User: The target is a bacterial TIGR02450 family Trp-rich protein.

Target sequence: MNTFSTDTLLFSKWTKESRHELTERFYLVVACQRDAQGQLQQVVMQDINTLLEQEMDWHELEDPAHWHMGWN

Starting nanobody sequence: ELQLVESGGGLVQAGGSLTVSCAASGRTSSIRYMGWSRQAPGKERELVAGILSDGDTLYADSVKGRFTISRDNAKNTLYLQMNSLKPEDTAMYYCAALTAELGRGGQPKASLYWGQGTQVTVSG

Modelled complex:
């Protein structure tokens, strides 16, 4: 599993892994959505190539088969 | 709010070099990412290069080794040095920035800003 603090996710760099892609896809976390108790629920990822946003469950970033930390 | 103004575009011969600049004004201390995208006629806008506030950089495969992105934090200006230019580099070059802002309820978010673009034309 990827190891990171949910308190430092905003503006963190991510690469989306895919066995079908020949070009790496680079993302930046641009929002962290927390509940009333401060628990992280969703993140908004900015695709740096297209600048389109996607919202997803923060736990998806824990899966190294699909995501790795950093742009390199 | 943030304003971005590109400059430095022009006509250059294939194999030549050109530097484009993007001056940022307004809430520049909140900028966390700046980058260059380009759009040729009839094509979609595509990433060229980006730089994060920590200095980490990203380049499209088509420009690696030829283009260098840099940022002068004292002047709040983003640069793209383009060397070994090719006709396929012909495009309108746009500056983009992502800023750290607080939304309603105090939750941090980013906002995206674009400049108006500067034309780069590579002939030959």
């Amino acid at each position: 599993m990827n190891t990171f603090s949910t308190d430092t996710l905003l503006f963190s760099k991510w690469t989306k892994e895919s066995r079908h892609e020949l070009t790496e896809r680079f993302y930046l976390v641009v929002a962290c959505q927390r509940d009333a108790q401060g628990q992280l629920q969703q993140v908004v990822m900015q695709d740096i190539n297209t600048l389109l946003e996607q919202e997803m469950d923060w736990h998806e970033l824990e899966d190294p088969a699909h995501w790795h930390m950093g742009w390199n | 709010e943030l304003q971005l103004v590109e400059s430095g575009g022009g006509l250059v011969q294939a194999g030549g070099s050109l530097t484009v600049s993007c001056a940022a004004s307004g809430r520049t201390s909140s900028i966390r990412y700046m980058g260059w995208s380009r759009q040729a006629p009839g094509k979609e806008r595509e990433l060229v290069a980006g730089i994060l506030s920590d200095g980490d950089t990203l380049y499209a495969d088509s420009v690696k080794g030829r283009f260098t992105i840099s940022r002068d934090n004292a002047k709040n200006t983003l640069y793209l040095q383009m060397n070994s230019l090719k006709p396929e580099d012909t495009a309108m070059y746009y500056c983009a920035a992502l800023t750290a802002e607080l939304g309603r309820g105090g939750q941090p978010k980013a906002s995206l800003y674009w400049g108006q673009g500067t034309q780069v034309t590579v002939s030959g």

Advisor: Every structure and binding outcome here is a prediction from modeled complexes of the two proteins, not a measurement.

User: Numbering sequentially along each chain, what does D54G in the binder's CDR2 do?

Advisor: This design underperforms the starting sequence in silico, so the start remains the reference, meaning the best design so far. D54 forms a salt bridge with target K13, while the glycine version cannot be placed reliably on the target. Glycine removes the negative charge and loosens the backbone, and either could contribute.

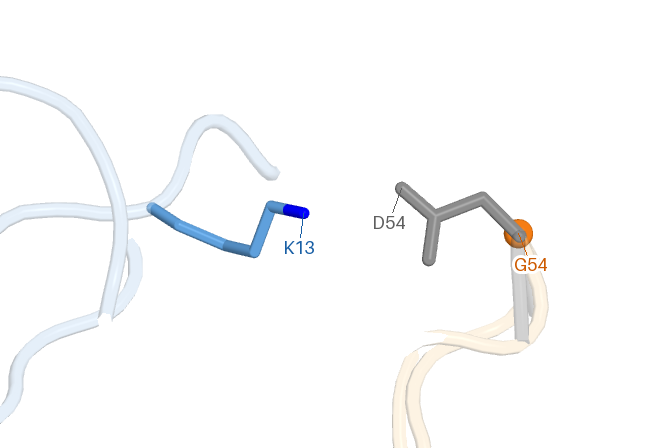
D54G is laid onto the earlier design's pose near target K13, with the old side chain gray, the new residue orange and the target blue. Here and below, any dashes link polar atoms that lie close in one sampled model; the text follows the consensus of the predictions, so the two can differ.

User: What about L52A, in the same loop?

Advisor: It is expected to enhance affinity, and the design becomes the reference. Leucine lies against target K13, L28 and W71, whereas alanine touches only W71. Fewer contacts do not by themselves explain a gain, but one possibility is that leucine crowds this spot and a methyl group lets the loop settle more comfortably against the tryptophan.

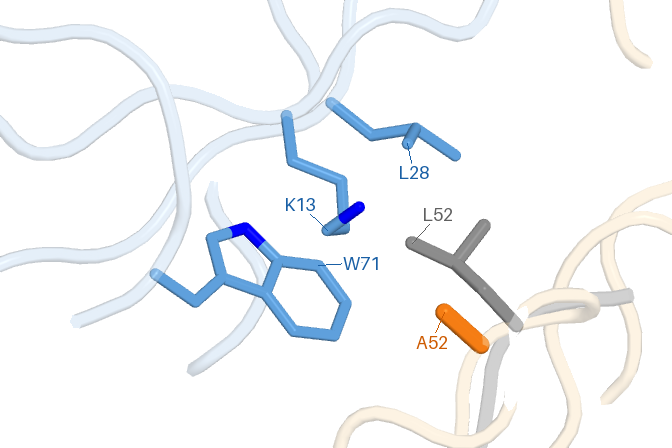
L52A is shown with target K13, L28 and W71.

User: With A52 in place, how does L58F in CDR2 fare?

Advisor: It underperforms by a wide margin in silico. In the reference, L58 nestles against a hydrophobic group of target residues, F26, I48 and W71. With phenylalanine, no dependable binding arrangement emerges. The ring is also hydrophobic, so its size or flat shape is the likelier problem.

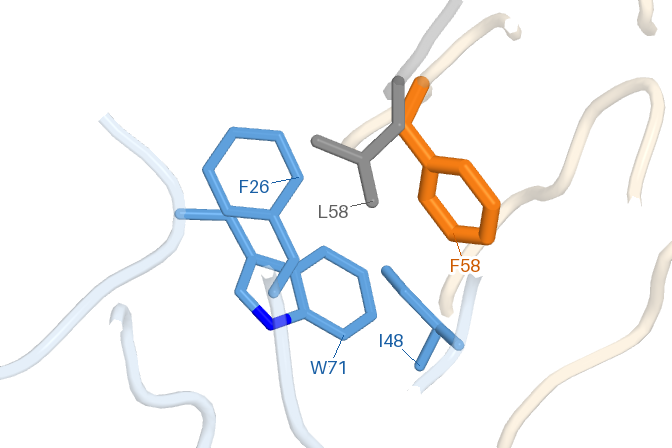
L58F appears beside target F26, I48 and W71.

User: And D54N, back in the middle of CDR2?

Advisor: This replacement is expected to reduce affinity sharply. Asparagine is close to aspartate in shape but lacks the charge for the salt bridge to target K13, and the binder's placement becomes uncertain. Together with the glycine result, this suggests that the negative charge matters.

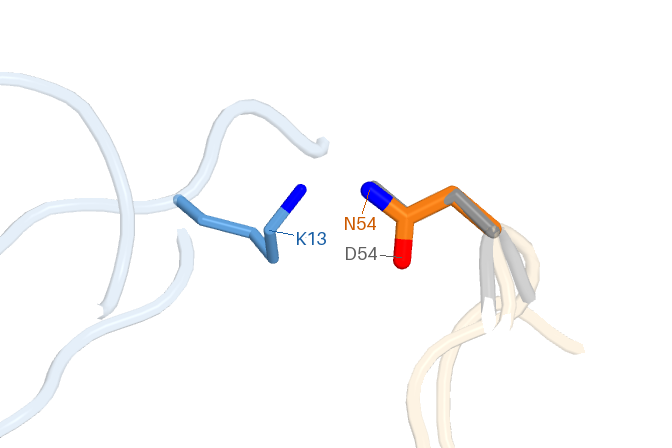
D54N is overlaid on the earlier design's pose, next to target K13.

User: What happens with L112F in CDR3?

Advisor: The design underperforms the reference in silico. L112 rests on target L51, and phenylalanine keeps that contact while also reaching target Q46. Elsewhere, binder Y33 picks up target L28, but binder L58 loses target I48. The larger ring may shift the binder enough to cost more than the added contacts return.

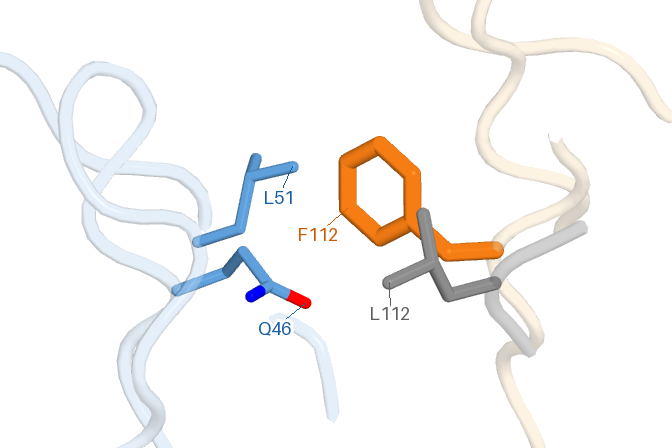
L112F is drawn with target Q46 and L51.

User: How does L58Y in CDR2 compare?

Advisor: It is expected to reduce affinity greatly. Leucine's fit against target F26, I48 and W71 gives way to a complex too uncertain to interpret. Tyrosine and phenylalanine fare alike, which points to the aromatic ring they share more than to tyrosine's hydroxyl.

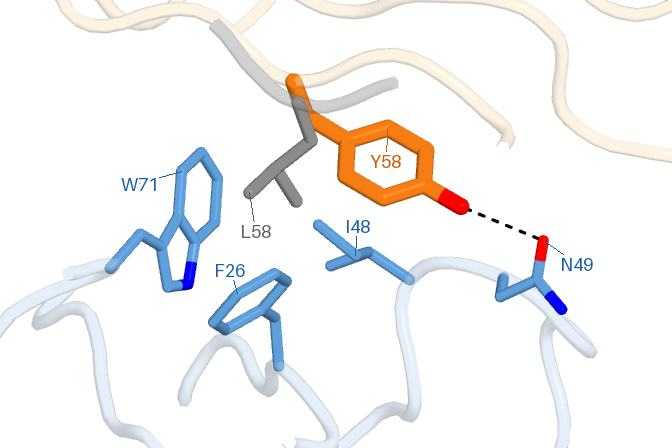
L58Y is shown among target F26, I48, N49 and W71.

User: What does A110F do in CDR3?

Advisor: In silico, it underperforms heavily. A110 sits against target F11 and V30, and its backbone forms a hydrogen bond with the backbone of V30. The phenylalanine design has no trustworthy placement. A backbone bond holds the chains close together, so there is plausibly little room for a large side chain.

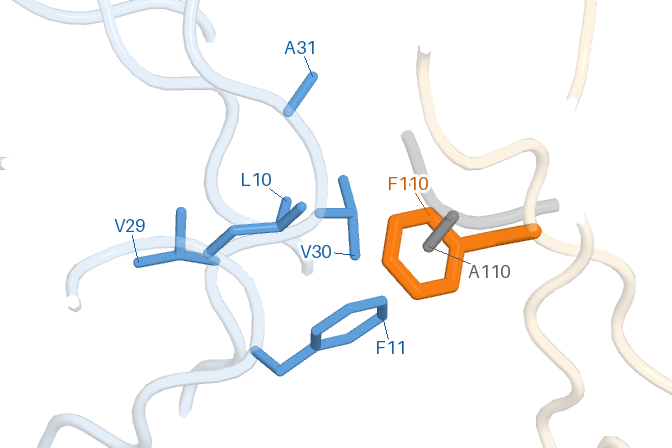
A110F appears with target L10, F11, V29, V30 and A31.

User: What about R32I, in CDR1?

Advisor: This design outperforms the reference in silico and takes its place, carrying both L52A and R32I. Arginine and isoleucine each lean on target F11, so the partner is unchanged. A compact hydrophobic side chain probably suits that phenyl ring better here, with less flexibility to lose and no charge to draw away from water.

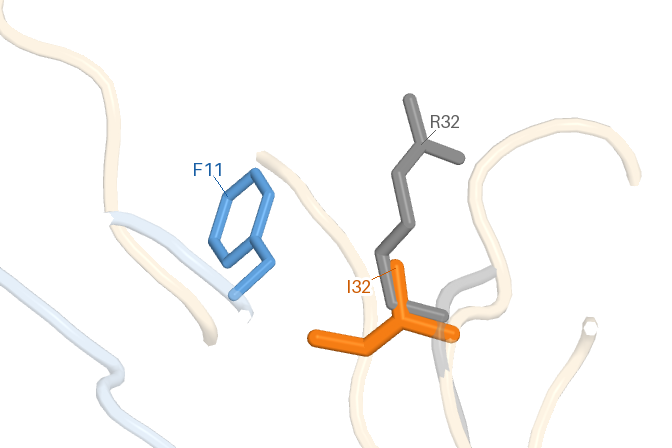
R32I is shown next to target F11.

User: And T99G in CDR3?

Advisor: It is expected to enhance affinity, so G99 joins I32 and A52 in the reference. Neither threonine nor glycine makes a lasting contact with the target, but the neighboring binder residue L98 gains one with target V30. The benefit therefore seems indirect: glycine allows backbone angles that threonine resists, which may let the loop bring L98 closer.

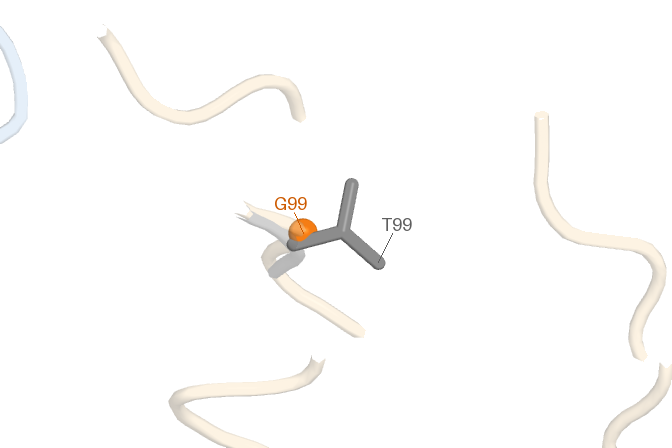
T99G is shown with no target residue near enough to draw.

User: How does A52V in CDR2 turn out?

Advisor: Valine underperforms alanine in silico, and A52 stays. Both touch target W71, so the contacts do not distinguish them. Since alanine also does better than leucine, the simplest inference is that this position has room for only a small side chain.

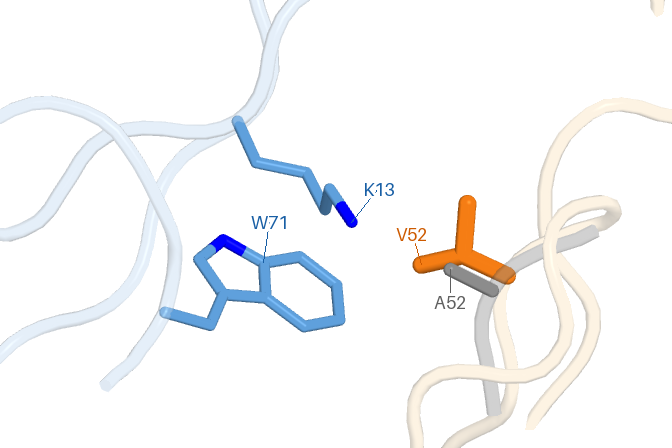
A52V is drawn beside target K13 and W71.

User: What is the effect of P108W in CDR3?

Advisor: Predicted affinity is essentially unchanged, and the reference keeps proline. P108 lies against target L10, while tryptophan only grazes target L10 and F11. Its large ring apparently finds no snug site where the extra hydrophobic surface would pay off.

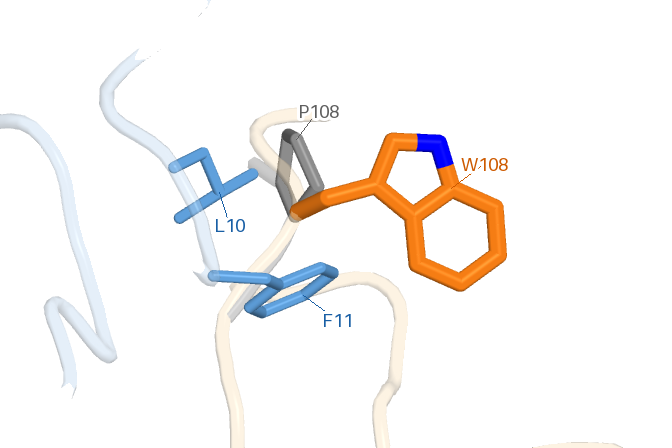
P108W appears near target L10 and F11.

User: And P108K at the same position?

Advisor: It performs on a par with the reference in silico and is not carried forward. Lysine keeps the contact with target L10, presumably through the hydrocarbon part of its side chain. With proline, tryptophan and lysine all faring similarly, this position looks tolerant.

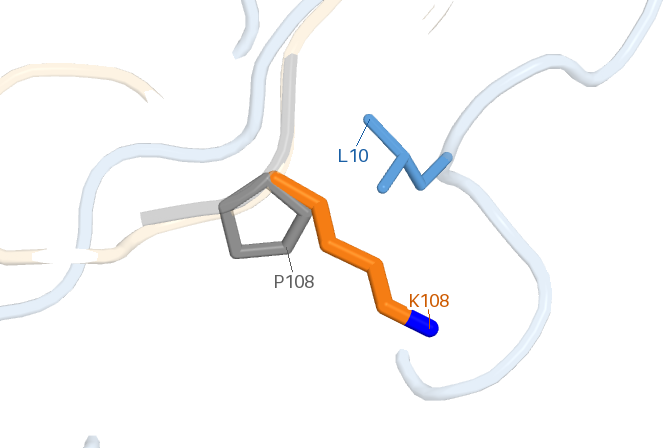
P108K is shown with target L10.

User: What does L98F in CDR3 do?

Advisor: This replacement is expected to reduce affinity. L98 touches target V30 and Q46, and phenylalanine adds target L28. Meanwhile, L28 loses its contact with binder Y33 and gains one with binder I32. The ring may be intruding on the way CDR1 meets the target, a reminder that an added contact need not mean a better fit.

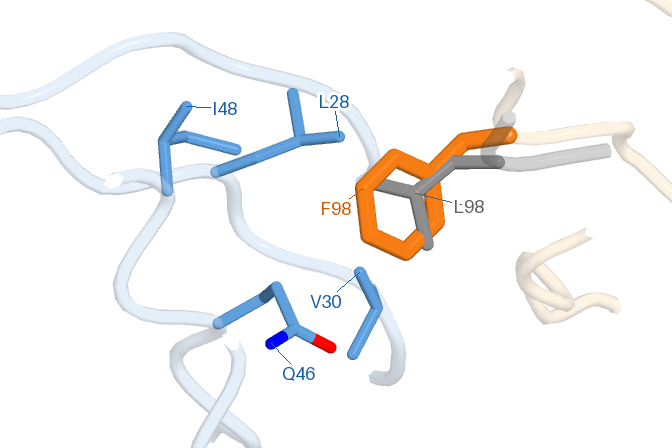
L98F is drawn among target L28, V30, Q46 and I48.

User: How does A110F fare now that the reference includes I32 and G99?

Advisor: Again it underperforms by a large margin in silico, though this time the complex can be interpreted. Phenylalanine retains alanine's contacts with target F11 and V30, including the backbone hydrogen bond, and also reaches target L10. Binder K109 gains a salt bridge with target E53, while binder A100 loses target F11. These changes alone do not explain so large a drop, though strain from fitting the ring might.

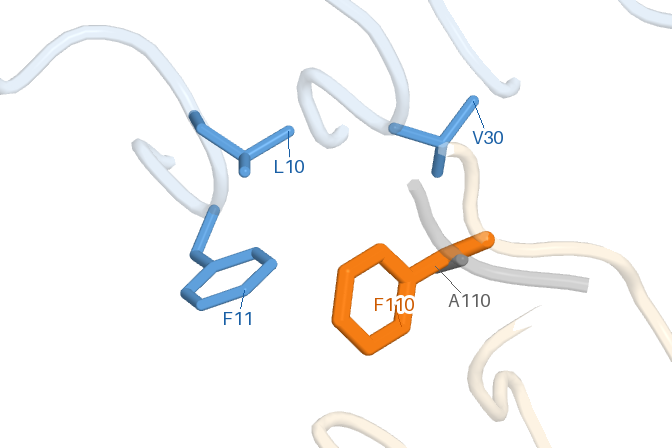
A110F is shown against target L10, F11 and V30.

User: What about A110E?

Advisor: Glutamate is expected to reduce affinity substantially. It still touches target V30, but loses target F11 and the backbone hydrogen bond, and its negative charge sits near that of target E53. Binder L98 and P108 also part from target V30 and L10 respectively, and target L28 trades binder Y33 for I32. Charge repulsion probably adds to the cost of extra bulk.

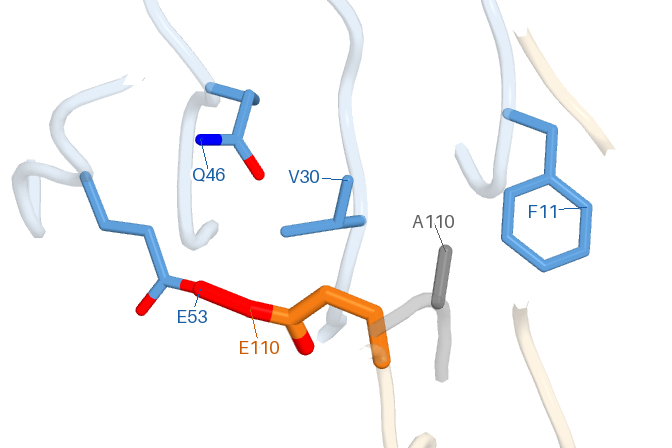
A110E appears with target F11, V30, Q46 and E53.

User: And A110I?

Advisor: This design underperforms the reference in silico. Isoleucine stays against target V30 but gives up target F11 and the backbone hydrogen bond. Binder L98 loses V30, and target L28 again switches from binder Y33 to I32. Branching right next to the backbone may push the two chains apart.

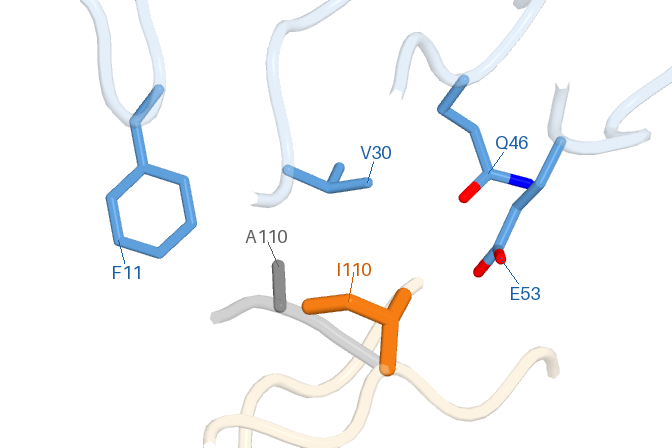
A110I is drawn near target F11, V30, Q46 and E53.

User: How does A110L compare with the reference?

Advisor: It is expected to reduce affinity, so alanine stays. Leucine preserves the contacts with target F11 and V30 and the backbone hydrogen bond, yet binder L98 still loses V30. Every replacement tried here is larger than alanine and does worse whether or not the hydrogen bond survives, which suggests that space is the main constraint.

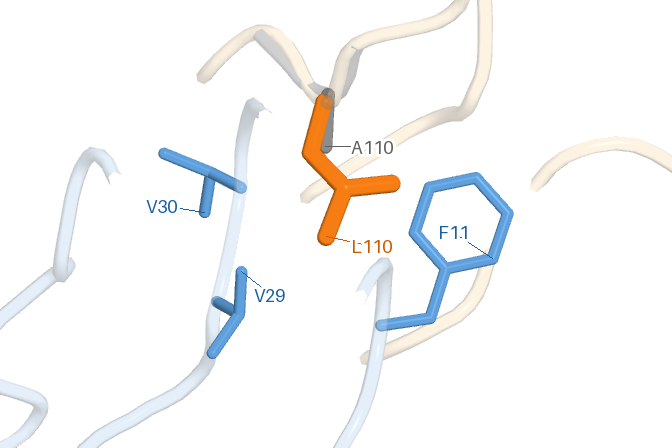
A110L is shown beside target F11, V29 and V30.

User: What happens with K109I in CDR3?

Advisor: The design is about level with the reference in silico, and lysine is retained. K109 only brushes target F11, V30 and A31, while isoleucine settles against A31. A contact with alanine's lone methyl group may bury too little surface to matter.

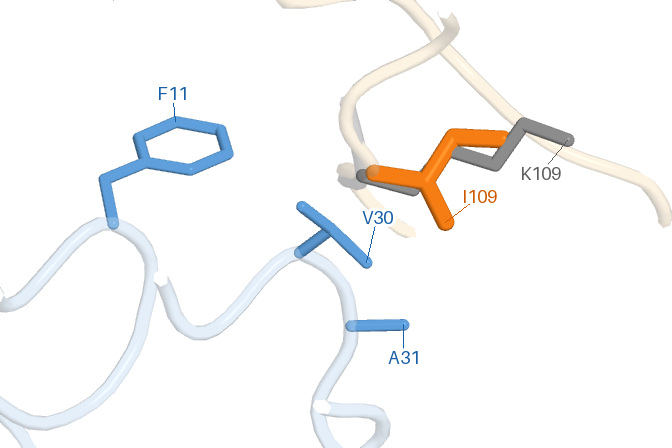
K109I appears with target F11, V30 and A31.

User: Which design is best overall?

Advisor: The one combining R32I, L52A and T99G. It far outperforms the starting nanobody in silico, and its interface is predicted with moderate confidence.

Its sequence is: ELQLVESGGGLVQAGGSLTVSCAASGRTSSIIYMGWSRQAPGKERELVAGIASDGDTLYADSVKGRFTISRDNAKNTLYLQMNSLKPEDTAMYYCAALGAELGRGGQPKASLYWGQGTQVTVSG

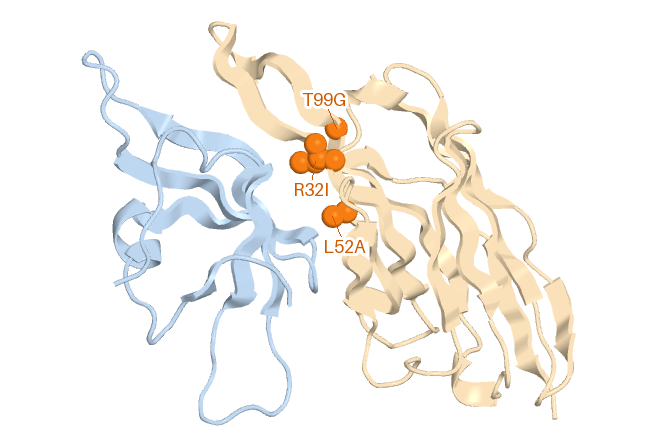
The whole final complex shows the target in pale blue and the binder in pale orange, with the side chains that differ from the start as orange spheres.

User: What does this target want from a binder?

Advisor: The predictions favor a mostly hydrophobic interface of closely fitting side chains, with negative charge facing target K13. Binder D54 and D56 both form salt bridges to that lysine, although only D54 is probed by replacement. Nearby, the favored residues are a small alanine at binder position 52 against target W71 and leucine at 58 against target F26, I48 and W71.

Around target F11 and V30, the models prefer hydrophobic isoleucine at binder position 32, leucine at 98 and alanine at 110, where the two backbones form a hydrogen bond. Glycine at 99 seems to help indirectly. Other contacts come from unvaried binder residues: Y33 on target L28, I48 and W71, A100 on target F11, and framework L47 on target I48 and N49. Framework W114, also unvaried, joins binder L112 on target L51. Binder positions 108 and 109 accept the replacements tried without a clear gain.

The predictions argue against removing the charge at binder position 54, enlarging the alanines at 52 or 110, placing an acidic side chain at 110 near target E53, or swapping the leucines at 58, 98 or 112 for aromatic rings. At these positions, they favor a close fit over added bulk.